# Minibinder mutations against phospholipase A2 SSD1043

The target is phospholipase A2 SSD1043 from Scolopendra dehaani.

Target sequence: SLANFFFMTLTAAKRSPQEYDGYGNYCGWGGEGTPVDSIDRCCQVHDNCYGTVNENECGHYIRNVKLIDYDWHMEGTEIVCDPKDDACGRALCKCDKDIIDCFNENDKDYNPEYNKVIG

Starting binder sequence: NLIDEIFGNSGAFLVAVQQGGVSEELEEEFAEAREHFHREARAARAQGRSLSADFLRSQAERFRRLREEAQREVAQ

Folding the sequences together gives this model.
């Protein structure tokens, strides 16, 4: 869910959620065009991940996938998705884990000028 | 500033959701509000313009109302 992702970001990302929200062409809410950098590419992949999961693992749900809760916890610095969730929850958790790992791996490329909402 | 208010109330809404008791209808309204805000921000950027003060004021009010409603539902 949006709440799961928000708290996962607060817990595990190098930057605050609002530093990513509104970044580039893809971060915060899907967009179009060429990603502006590696951080934005993380967001493009995440947007595509949600689209794929919506059509496949969560395809039998009539709910917005952004409202579907999953379980997760930290083991050291690693985000761990709960294997006991159903396929939809595990897939959504994986999408969220992957973007946060991507953000952290690419943090040196972060440029605050690309966040047009916070500046 | 208004942008800080929007993000602060958005975070407080999600804190309320985690506490439990927030209706699905209210969560859907929140998701729509976020989508609308970001769609307009991207449109402004594509047109080379800033978000207007009137738009930011309206969105700050919308996110404040959503946060307040979520907190009321949790308090039941």

All structures and changes in binding described here are computed predictions, not laboratory measurements.

## The binder's second helix, near target Trp29 and Val117

Trial 1 mutates binder phenylalanine 37 to tyrosine, and predicted binding moves sharply downward from the starting design. Phe37 rests against target Val117, whereas the variant cannot be placed on the target with confidence. Tyrosine adds only a hydroxyl, so this nonpolar contact may have neither room nor a partner for a polar group.

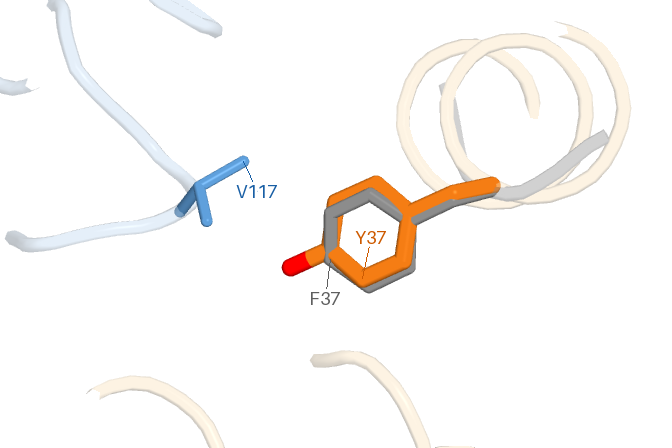
Phenylalanine 37 to tyrosine on the earlier pose, with the old side chain gray, the new one orange and target Val117 blue. Dashes in these pictures mark polar contacts in a single prediction; the text goes by what most predictions agree on, which may be fewer bonds.

Trial 2, arginine 45 to glutamate, makes modelled binding much weaker. Binder Arg45 hydrogen bonds to the backbone of target Gly24 and lies against target Lys116. The variant has no reliable pose. Glutamate is shorter and cannot donate a hydrogen bond, which may outweigh any attraction to the lysine.

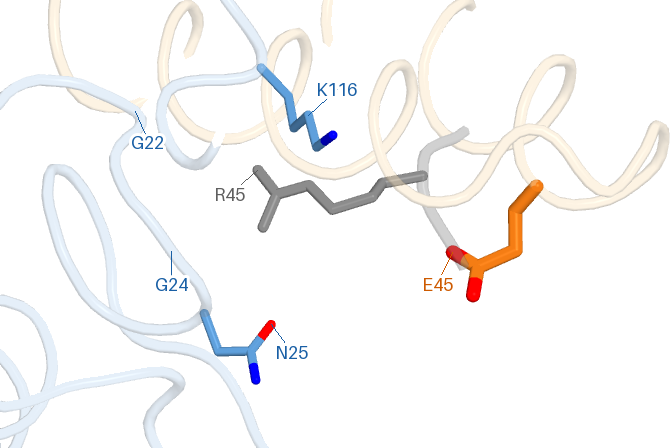
Arginine 45 to glutamate on the earlier pose, with target Gly22, Gly24, Asn25 and Lys116.

Following arginine 42 to serine in trial 3, predicted binding is enhanced. Binder Arg42 hydrogen bonds to the backbone of target Cys27 and Trp29, while Ser42 touches target Lys116 instead. The bond from binder Arg45 to target Gly24 also disappears. A small residue may fit more easily here, but the contacts do not explain the gain. The Ser42 design becomes the incumbent, the best so far and the basis for further mutations.

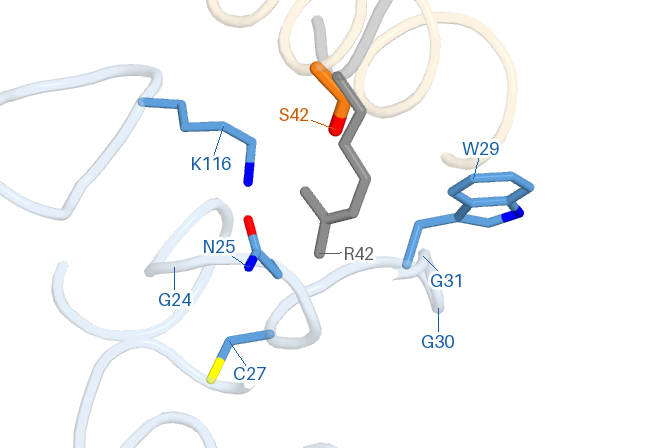
Arginine 42 to serine, with target Gly24, Cys27, Trp29 and Lys116.

In trial 4, glutamate 35 to asparagine, computed binding falls far below the incumbent's. Binder Glu35 both leans on and hydrogen bonds to target Trp29, and with asparagine the binder's placement is uncertain. The shorter, neutral side chain may be unable to reach the indole in the same way.

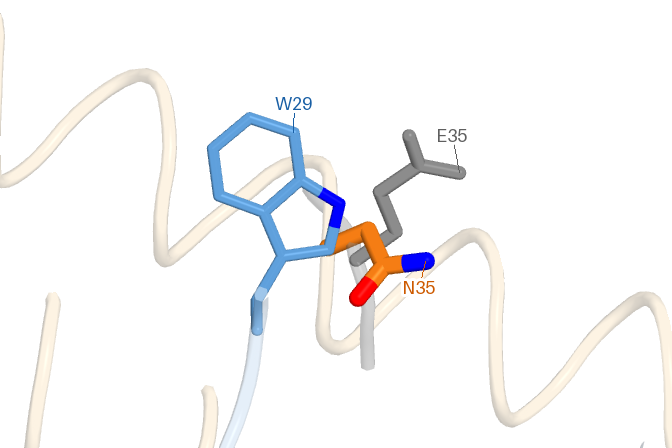
Glutamate 35 to asparagine on the earlier pose, with target Trp29.

Trial 5, histidine 38 to lysine, makes predicted binding much weaker. Binder His38 sits against target Asp21 and Trp29 and hydrogen bonds to the aspartate. Lys38 leaves Asp21 and touches target Trp29 and Gly30, and the pose shifts. Binder Phe7 trades target Gln18 and Val117 for Gly22 and Lys116, binder Arg34 meets target Trp29, and binder Glu27 loses target Leu67. A flexible positive charge seems a poor substitute for the compact ring, even beside an acid.

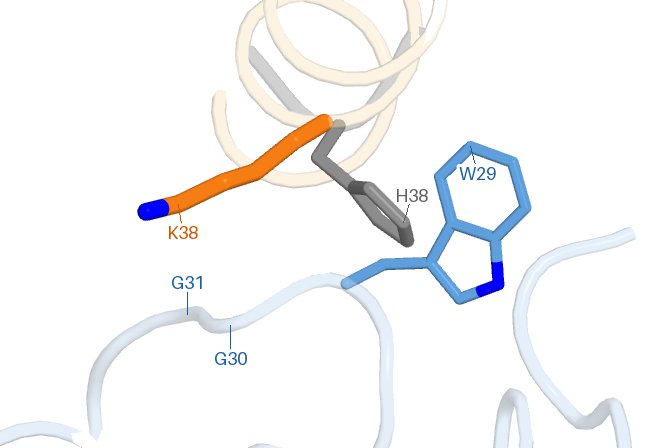
Histidine 38 to lysine, with the old binder laid onto the new pose beside target Trp29, Gly30 and Gly31.

## Nonpolar contacts on both helices

After leucine 14 to glutamine in trial 6, modelled binding is greatly reduced. Leu14, on the binder's first helix, nestles against Leu2, Ala3 and Phe6 of the target's N-terminal helix. No dependable pose emerges for glutamine, whose amide is probably costly to bury in this greasy patch.

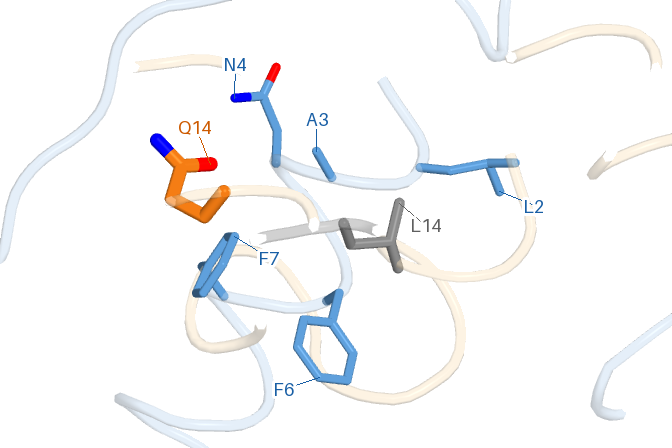
Leucine 14 to glutamine on the earlier pose, with target Leu2, Ala3, Asn4, Phe6 and Phe7.

Trial 7 mutates leucine 14 to glutamate, and predicted binding drops steeply. The leucine's hydrophobic contacts give way to an uncertain placement. A carboxylate would have to shed water with no opposite charge in the patch to compensate, a likely reason for the loss.

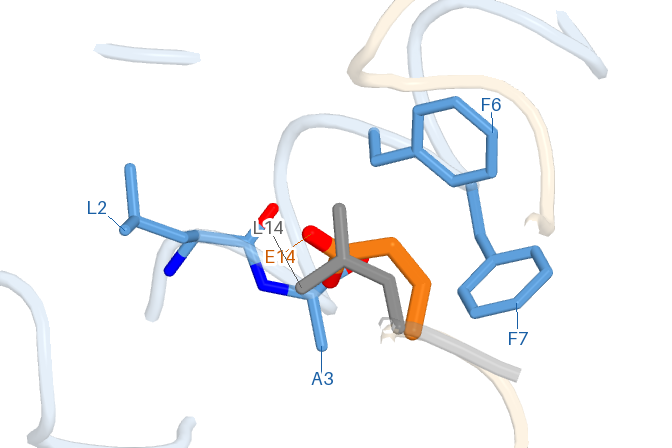
Leucine 14 to glutamate on the earlier pose, with target Leu2, Ala3, Phe6 and Phe7.

Trial 8, phenylalanine 37 to isoleucine, is expected to make binding far weaker. Isoleucine is hydrophobic like the ring that meets target Val117, yet the variant has no trustworthy pose. Together with the tyrosine result, this suggests that the site needs the flat shape and nonpolar tip of phenylalanine.

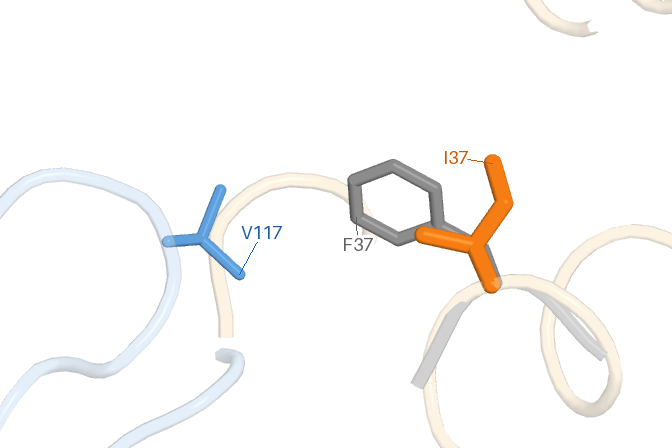
Phenylalanine 37 to isoleucine on the earlier pose, with target Val117.

Following alanine 31 to isoleucine in trial 9, computed binding improves. Ala31, on the binder's second helix, only grazes target Leu2, whereas Ile31 reaches target Leu67. The larger hydrocarbon plausibly fills space that alanine leaves open. The incumbent now carries both Ile31 and Ser42.

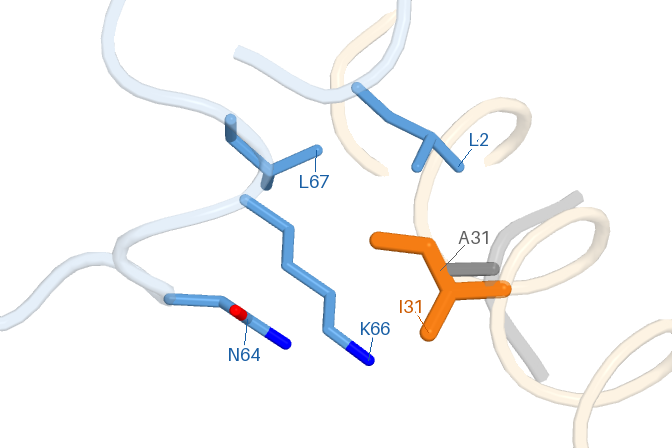
Alanine 31 to isoleucine, with target Leu2, Asn64, Lys66 and Leu67.

## Around target Asp21, Leu2 and Leu67

With arginine 34 to valine in trial 10, predicted binding moves far downward. Arg34, on the binder's second helix, forms a salt bridge with target Asp21 and a hydrogen bond to the backbone of target Gly28. Valine can supply neither, which probably explains why the variant lacks a convincing pose.

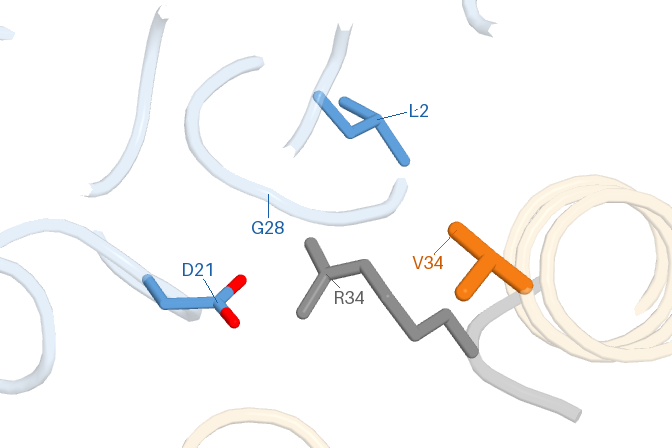
Arginine 34 to valine, with target Leu2, Asp21 and Gly28.

Trial 11, leucine 14 to phenylalanine, makes little difference to modelled binding. The ring keeps the contacts with target Leu2, Ala3 and Phe6 and adds target Phe7. Elsewhere, binder Glu35 gains a salt bridge with target Lys66, while binder Arg34 loses its bond to target Gly28. The patch appears to accept a larger hydrophobic residue without rewarding it, and Leu14 stays.

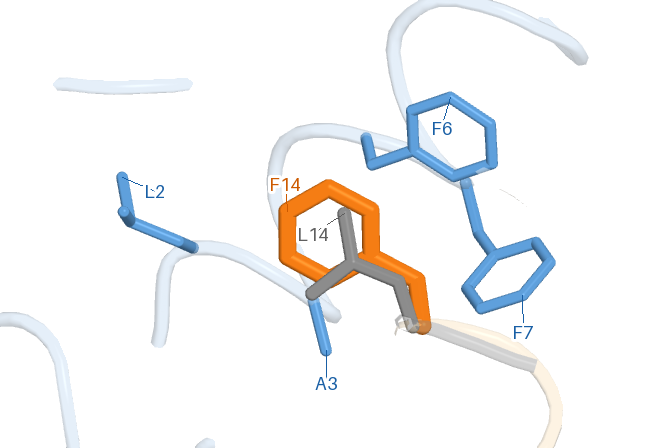
Leucine 14 to phenylalanine, with target Leu2, Ala3, Phe6 and Phe7.

After glutamate 28 to arginine in trial 12, predicted binding is much reduced. Glu28, on the binder's second helix, lies against target Leu67, and the arginine variant cannot be positioned reliably. Repulsion from target Arg63 or Lys66 is possible, but the leucine contact alone does not explain the loss.

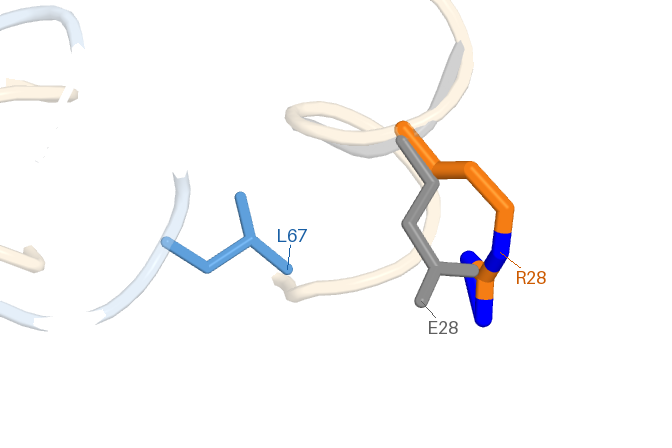
Glutamate 28 to arginine on the earlier pose, with target Leu67.

Trial 13 mutates isoleucine 31 to arginine, and computed binding falls sharply. Binder Ile31 has a nonpolar partner in target Leu67, while the variant finds no well-defined pose. Since alanine is tolerated and isoleucine preferred, a long, charged side chain probably suits this space poorly.

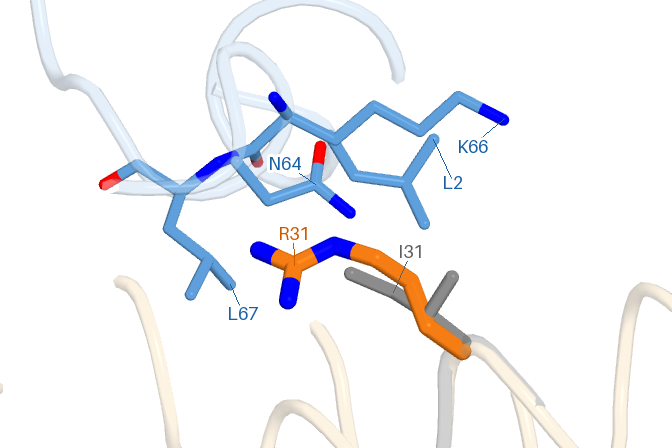
Isoleucine 31 to arginine on the earlier pose, with target Leu2, Asn64, Lys66 and Leu67.

## The target's chain ends and Asp21 loop

Trial 14, alanine 41 to glutamine, makes predicted binding far weaker. Ala41, on the binder's second helix, just brushes target Lys116 and Val117, and glutamine leaves the pose in doubt. Light contact need not mean spare room: the longer, polar side chain may crowd the target's C-terminal loop.

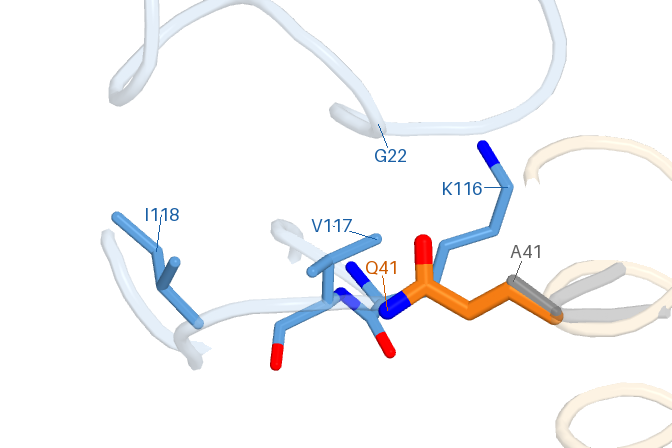
Alanine 41 to glutamine on the earlier pose, with target Gly22, Lys116, Val117 and Ile118.

Following valine 17 to methionine in trial 15, modelled binding is essentially unaltered. Either residue reaches from the binder's first helix to target Ala3, so extra length seems to add little. Binder Glu27 gains a salt bridge with target Arg63, and binder Glu24 loses contact with target Leu67. The incumbent keeps Val17.

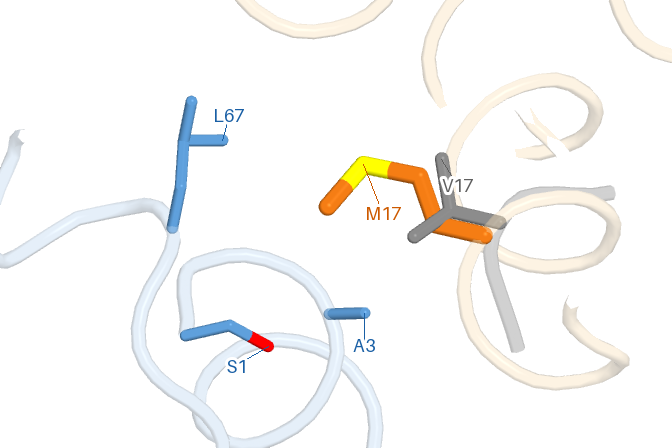
Valine 17 to methionine, with target Ser1, Ala3 and Leu67.

In trial 16, leucine 14 to serine, predicted binding sinks far below the incumbent's. No clear pose is found, and serine is probably too small and polar to cover target Leu2, Ala3 and Phe6 as leucine does. Every polar replacement tried here fares badly, whereas phenylalanine is tolerated.

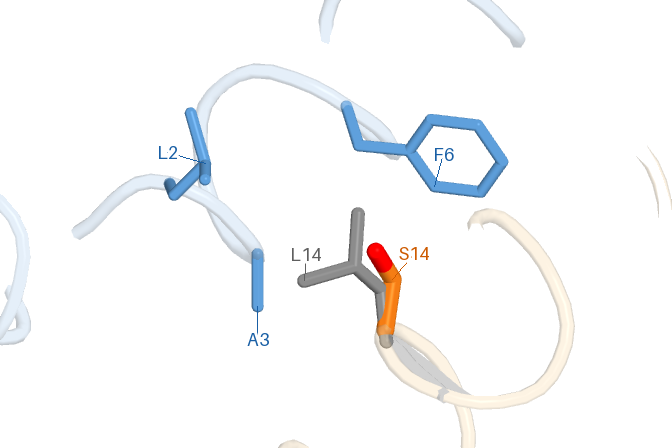
Leucine 14 to serine on the earlier pose, with target Leu2, Ala3 and Phe6.

Trial 17, arginine 34 to phenylalanine, makes computed binding much weaker. The ring cannot reproduce arginine's polar links to target Asp21 and Gly28, and the binder's position becomes uncertain. With both small and large hydrophobic residues disfavored, charge and hydrogen bonding seem to matter more here than bulk.

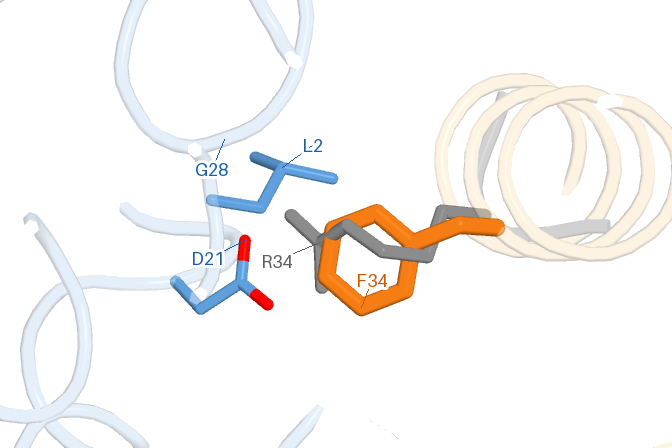
Arginine 34 to phenylalanine, with target Leu2, Asp21 and Gly28.

After trial 18 mutates binder phenylalanine 7 to leucine, predicted binding is about the same. This first-helix ring touches target Gln18, Asp21, Val117 and Ile118, of which leucine retains only Gln18. Binder Ile3 also loses target Val117. The thinner contacts do not explain the level outcome, though they suggest that this packing is partly dispensable. The mutation is not carried forward.

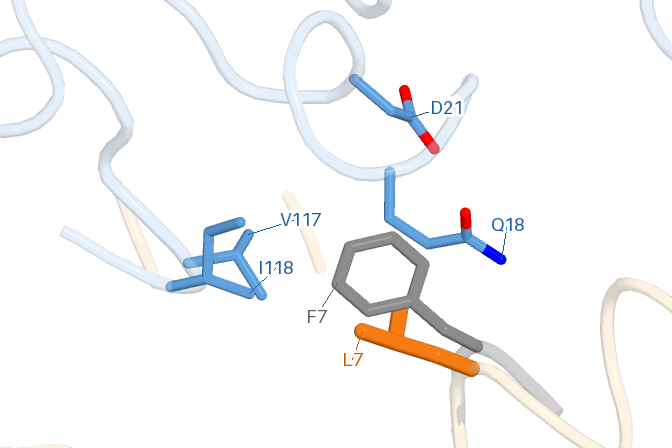
Binder phenylalanine 7 to leucine, with target Gln18, Asp21, Val117 and Ile118.

## The whole interface

The best design combines alanine 31 to isoleucine with arginine 42 to serine. It is predicted to bind far better than the starting design, and its interface is modelled with confidence.

Final binder sequence: NLIDEIFGNSGAFLVAVQQGGVSEELEEEFIEAREHFHREASAARAQGRSLSADFLRSQAERFRRLREEAQREVAQ

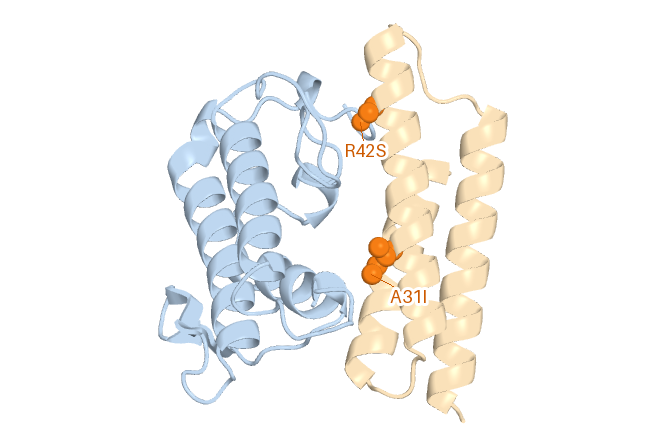
The final complex, with the target pale blue, the binder pale orange and the side chains that differ from the start as orange spheres.

The predictions favor hydrophobic side chains at three binder positions: leucine or phenylalanine at 14 against the target's N-terminal helix, isoleucine at 31 against target Leu67, and phenylalanine at 37 against target Val117. They also favor a polar group of binder residues, with Arg34 and His38 engaging target Asp21 and Glu35 beside target Trp29. Near target Lys116 they prefer the binder's small Ala41 and Ser42 together with Arg45, and near target Leu67 they prefer binder Glu28. Binder positions 7 and 17 appear more forgiving, accepting leucine and methionine respectively.

For predicted binding, the binder changes to avoid are polar residues at 14, hydrophobic replacements at 34, charge reversals at 28 and 45, arginine at 31 and glutamine at 41. Even seemingly mild substitutions are strongly disfavored along the second helix, namely asparagine at 35, tyrosine or isoleucine at 37, and lysine at 38.